# Mutating a nanobody against a Bacillus RNase H family protein

The target is an RNase H family protein from Bacillus.

Target sequence: MSSTLIQNKKQQIPSPSQNIKEQQTKLHSSGVSQKSIIEVYIDESYNMKRKIAGYGLVMIVQNQAYLKDFSAYPYSDVTATHNVGAELMGARRAVELALANGWKHMILYYDYTGIENFATKSWRAKNPQTQEYQDFMQKYMRNINIQFIKVKAHSGNEFNDLADRLAKYATNL

Starting nanobody: QVQLVESGGALVQPGGSLRLSCAASGFSFDAIVGRWYRQAPGKEREWVAGMIKRPSFKSYEDSVKGRFTISRDDARNTVYLQMNSLKPEDTAVYYCNVIDEDEYWGQGTQVTVSS

All structures and binding effects here are computed predictions, not measurements.

## Mutant 1: F57W + D100S

Problem: In the starting design, our first reference, CDR2 residue F57 rests against target L67, L97, A100 and N101. D100 in CDR3 grazes target Y140. Does F57W + D100S improve the fit?

Solution: No, predicted binding worsens sharply. No reliable binding pose emerges, and this pair alone cannot tell us which mutation is responsible.

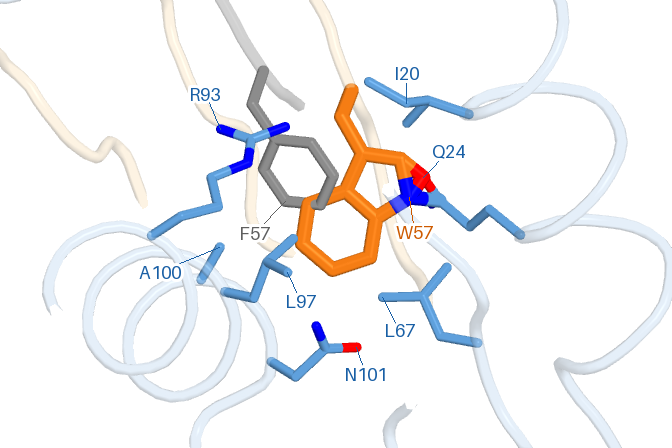
F57W near target L67, L97 and A100, with the old side chain gray, the new one orange and target residues blue. Here and below, any dashes link polar atoms that lie close in one sampled model; the description keeps to bonds found in a majority of the models.

## Mutant 2: F57W + I99L

Problem: Binder I99 contacts target L99 and Y140, while F57 covers the patch around target L97. What would you anticipate from F57W + I99L?

Solution: A steep predicted decline, with no dependable complex. Leucine keeps isoleucine's hydrophobicity but branches differently, so altered shape at either position could matter.

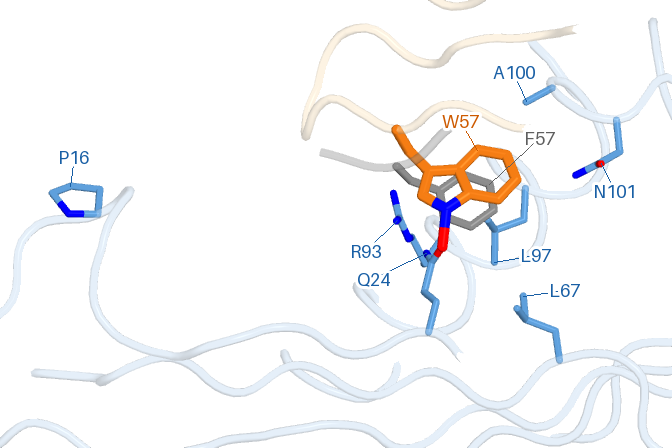
F57W beside target Q24, L67 and L97.

## Mutant 3: F57W

Problem: Now only F57, the binder's ring on target L67, L97, A100 and N101, changes. Rate F57W: helps, hurts or neutral?

Solution: It hurts predicted binding. W57 keeps target L97 and reaches Q24, but leaves L67, A100 and N101. The larger ring apparently sits poorly in this version of the loop.

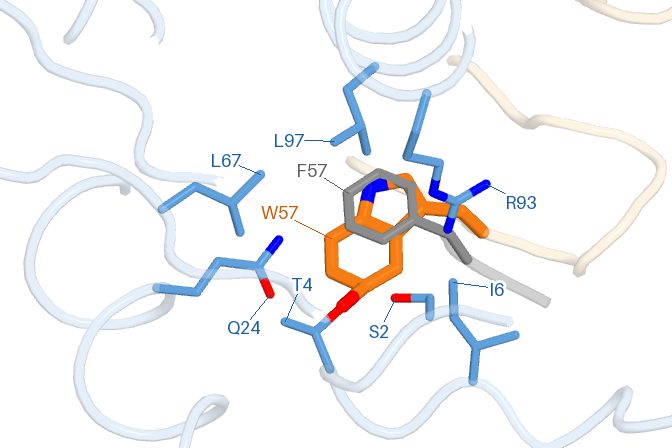
F57W with target Q24, L67, R93 and L97.

## Mutant 4: I99L + E103L

Problem: In CDR3, I99 lies against target L99 and Y140, and E103 brushes target N143. Does I99L + E103L improve complementarity?

Solution: No, modelled binding is much worse and the pose is uncertain. Both mutants containing I99L fare badly, hinting that isoleucine's shape matters, though neither isolates it.

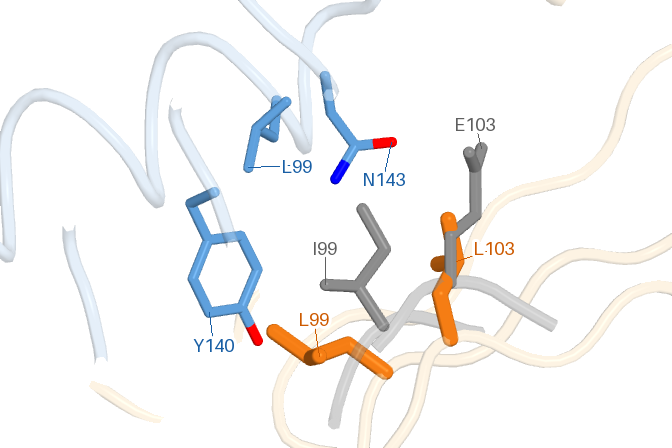
I99L + E103L overlaid on the reference pose, near target L99, Y140 and N143.

## Mutant 5: P55F

Problem: P55 in CDR2 leans on target R93 and hydrogen-bonds to it through the backbone. What would you expect from P55F?

Solution: A large predicted decline, without a trustworthy pose. A bulky, nonpolar ring may be a poor neighbour for the charged arginine.

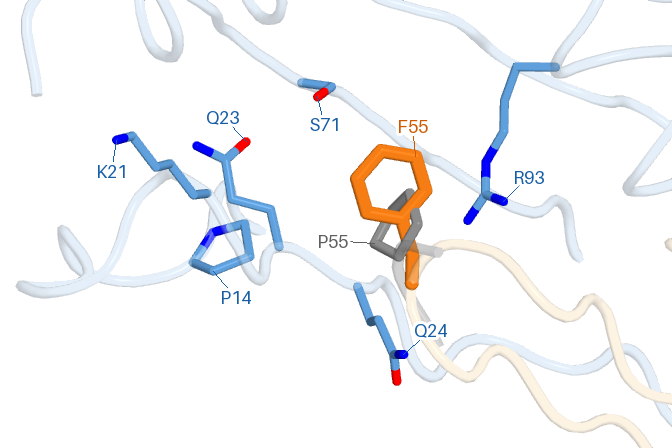
P55F near target Q24 and R93.

## Mutant 6: K58T

Problem: Binder K58 makes no lasting contact with the target. Is K58T helpful, harmful or neutral?

Solution: Neutral in the prediction, so the reference stays. T58 finds no steady partner either, which probably explains the indifference.

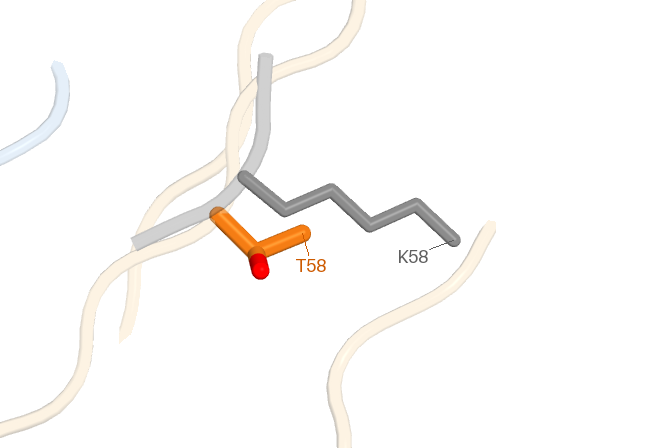
K58T, with no target residue close enough to draw.

## Mutant 7: F57R + E101D

Problem: Binder F57 covers the patch around target L97, and binder E101 touches target K139. Does F57R + E101D improve the interface?

Solution: No, computed binding falls steeply. R57 keeps target L97 and forms a salt bridge with D69, while the shorter D101 only skims target K139. The pose shifts: binder I52 leaves target A100, and P55 loses its hydrogen bond to target R93. These losses likely outweigh the new bridge.

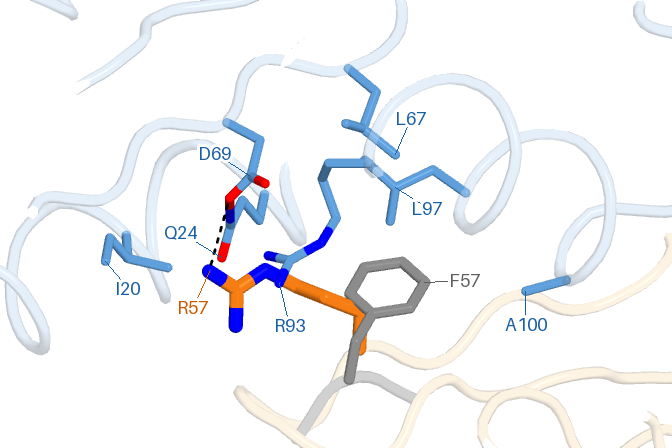
F57R among target L67, D69 and L97.

## Mutant 8: R35I

Problem: R35 in CDR1 hydrogen-bonds to the backbone of target L99. If you tried R35I, what would happen?

Solution: Predicted binding drops heavily, and no convincing complex forms. Isoleucine's side chain cannot donate a hydrogen bond, so an anchor is probably lost.

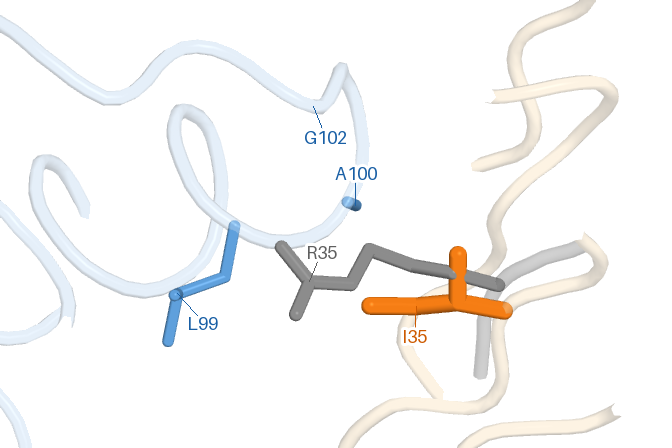
R35I beside target L99, A100 and G102.

## Mutant 9: S59L

Problem: S59 in CDR2 hydrogen-bonds to target N101. Rate S59L: helps, hurts or neutral?

Solution: It hurts badly in the model, leaving the placement unresolved. Leucine removes the hydroxyl and adds bulk where a small polar group seems to fit.

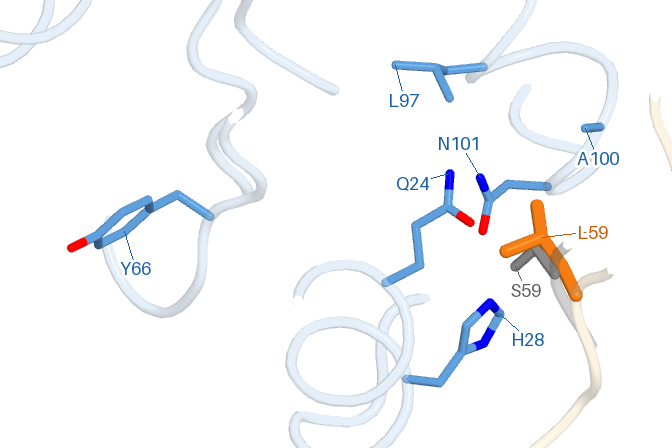
S59L near target Y66, A100 and N101.

## Mutant 10: V33E + G50N

Problem: V33 in CDR1 sits against target L99 and A100, and G50 in CDR2 just reaches that alanine. Does V33E + G50N improve the match?

Solution: No, expected binding is far weaker, with no settled pose. Charge on a nonpolar patch could be costly, as could a side chain where glycine has none.

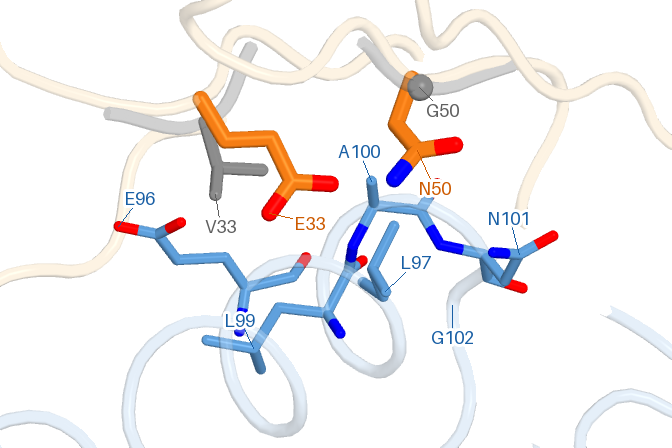
V33E + G50N superimposed on the reference pose, beside target L99 and A100.

## Mutant 11: V33M

Problem: V33M keeps the binder's contact residue for target L99 and A100 hydrophobic. What outcome do you anticipate?

Solution: A major predicted decline, with the binding geometry in doubt. Hydrophobicity alone seems insufficient: methionine, like glutamate, may be too long for valine's space.

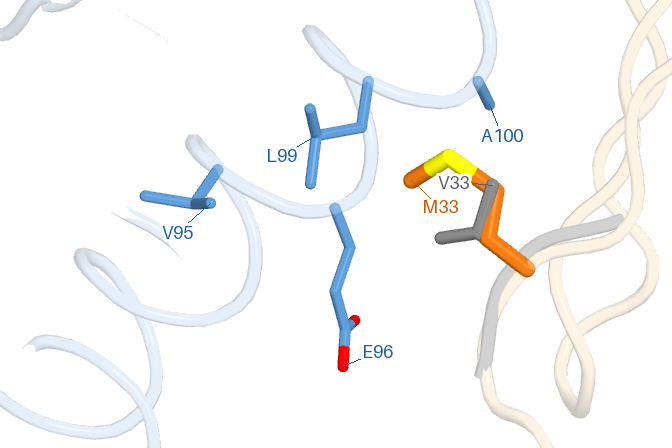
V33M laid onto the reference pose, near target E96, L99 and A100.

## Mutant 12: I99Y + E103T

Problem: Binder I99 meets target L99 and Y140, while E103 lightly touches target N143. Does I99Y + E103T help, hurt or do neither?

Solution: It hurts predicted binding greatly and yields no credible pose. Tyrosine may crowd the site, but an effect of E103T cannot be excluded.

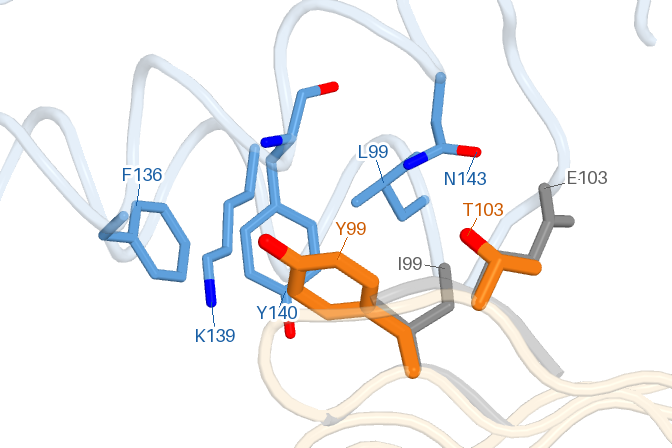
I99Y + E103T placed on the reference pose, with target L99, Y140 and N143.

## Mutant 13: R35F

Problem: Binder R35 donates a hydrogen bond to target L99's backbone. Does the aromatic replacement R35F fit better?

Solution: No, modelled binding deteriorates severely, with no clear docking arrangement. Both nonpolar replacements do poorly, suggesting that arginine's long reach and polar tip matter.

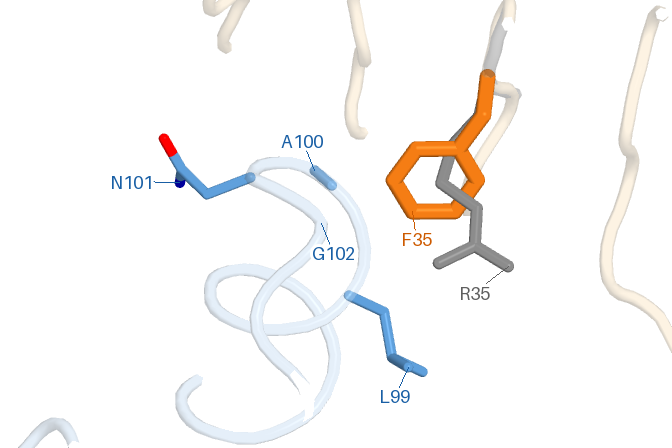
R35F overlaid on the reference pose, near target L99, A100 and N101.

## Mutant 14: P55D

Problem: Binder P55 touches target R93 and accepts a hydrogen bond from it at the backbone. What would you anticipate from P55D?

Solution: A large predicted improvement, making this the new reference. D55 replaces those contacts with a salt bridge to R93, offering a complementary charge that proline and phenylalanine lack.

Binder R54 takes over contact with target E96 from binder I32. It also approaches the like-charged target R92 and R93, a repulsion the aspartate may soften.

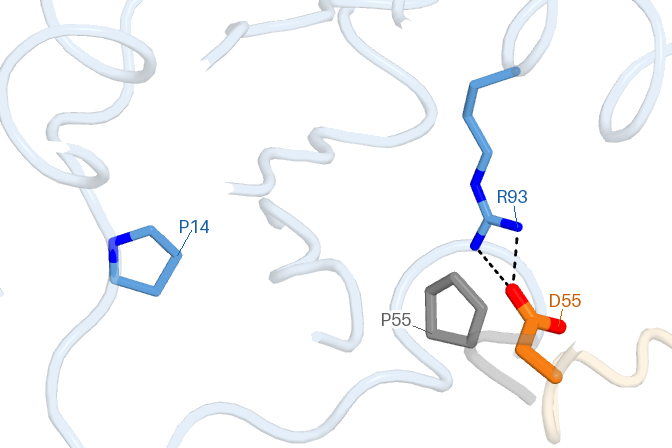
P55D with target P14 and R93.

## Mutant 15: F57N

Problem: With P55D carried forward, binder F57 contacts target L67, L97 and A100. Rate F57N: helps, hurts or neutral?

Solution: It hurts computed binding a great deal. N57 trades that packing for a hydrogen bond to target Q24, and binder D62 gains one to target S29. Meanwhile, binder R54 stops packing against target E96, and E101 loses a backbone hydrogen bond to target N143. The polar gains apparently cannot replace a ring on this hydrophobic patch.

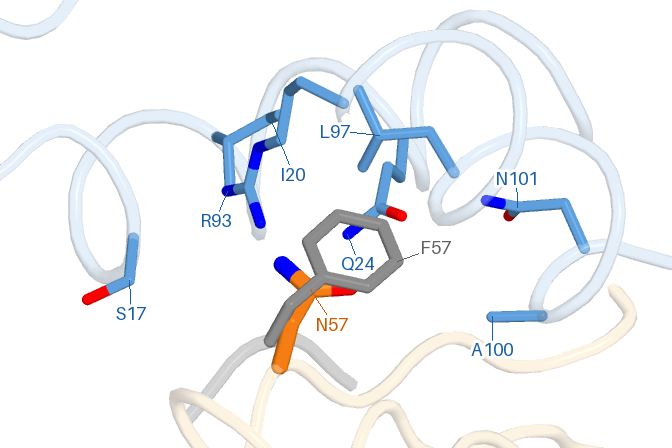
F57N near target Q24, L97 and A100.

## Mutant 16: K58T

Problem: In the current reference, binder K58 makes glancing contact with target Q24. Does K58T improve complementarity here?

Solution: No, predicted binding is essentially unchanged, and the mutation is not kept. T58 has no persistent target contact, so the position again looks peripheral.

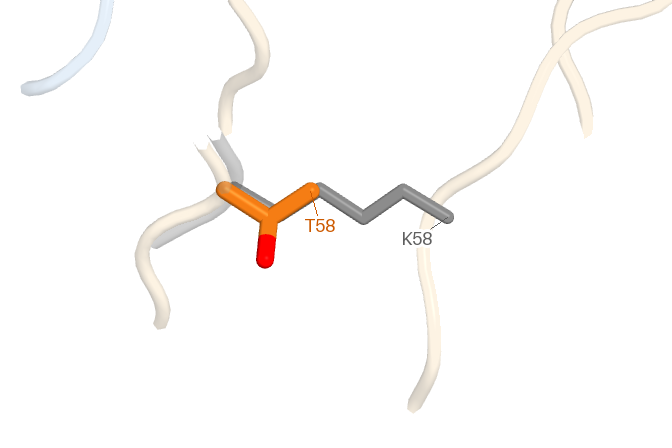
K58T, with no target residue within drawing range.

## Mutant 17: S56G + F57W

Problem: Binder S56 has no stable target partner, and F57 lies on target L67, L97 and A100. What do you expect from S56G + F57W?

Solution: A predicted improvement, and both mutations join P55D in the reference. W57 retains phenylalanine's contacts, adds target Q24 and N101, and hydrogen-bonds to Q24. G56 makes no steady contact. Binder W47 and R54 lose packing against target G102 and E96, respectively.

Why does this differ from mutant 3? Glycine may let the loop flex to seat the larger ring, but D55 is now present too, so no single mutation can take the credit.

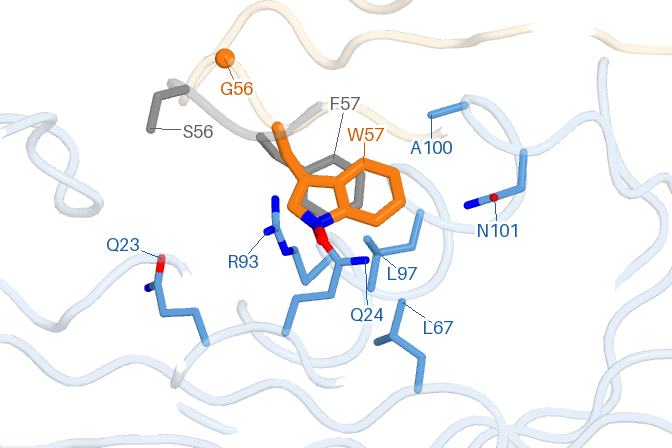
S56G + F57W with target Q24, L67, L97, A100 and N101.

## Mutant 18: G50M + D55Y

Problem: Binder G50 grazes target A100, and D55 forms the salt bridge to target R93. Is G50M + D55Y helpful, harmful or neutral?

Solution: Very harmful in the prediction, with no reliable pose, so the reference stands. Tyrosine removes the negative charge and methionine may overfill glycine's space; either could be responsible.

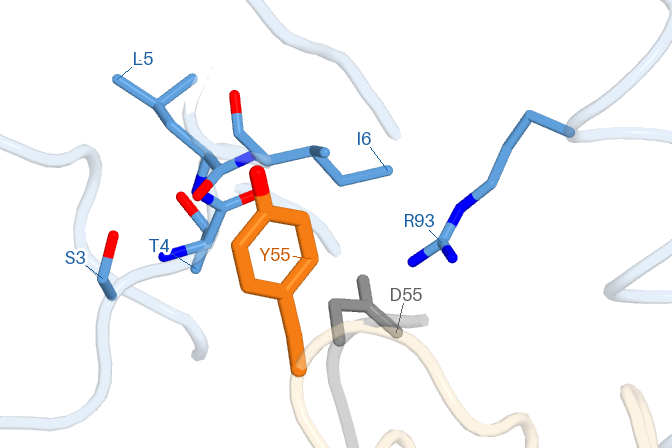
D55Y laid onto the reference pose, near target L5, I6 and R93.

## What the target wants

The best design is mutant 17, carrying P55D + S56G + F57W. It is predicted to bind far better than the start, with a confidently modelled interface.

Final nanobody: QVQLVESGGALVQPGGSLRLSCAASGFSFDAIVGRWYRQAPGKEREWVAGMIKRDGWKSYEDSVKGRFTISRDDARNTVYLQMNSLKPEDTAVYYCNVIDEDEYWGQGTQVTVSS

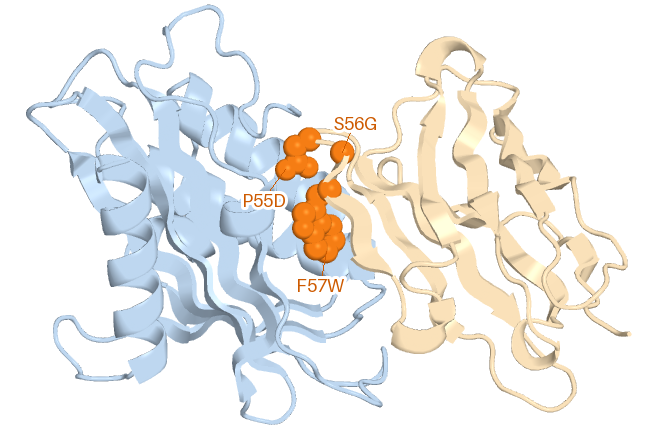
The final complex, with the target pale blue, the binder pale orange and the side chains changed by P55D + S56G + F57W as orange spheres.

The predictions favor closely fitted hydrophobic side chains around target L97, L99, A100 and Y140, supplied by binder I32, V33, W47, I52 and I99. Position 57 does best with an aromatic ring, with tryptophan coming out ahead only alongside D55 and G56.

Around this core, they favor matched polar partners: binder R35 for the backbone of target L99, S59 for target N101, and especially D55 for target R93. The final model also has salt bridges from binder E44 to target K35, R54 to E96, E101 to K139 and R142, and D102 to R142, though none is tested alone.

The predictions argue against nonpolar replacements at binder positions 35 and 59, longer side chains at 33, aromatic rings at 55 and losing the ring at 57. Changes at 50, 99, 100, 101 and 103 fare poorly but appear only in pairs, so their individual costs are uncertain. At position 58, lysine and threonine do about equally well.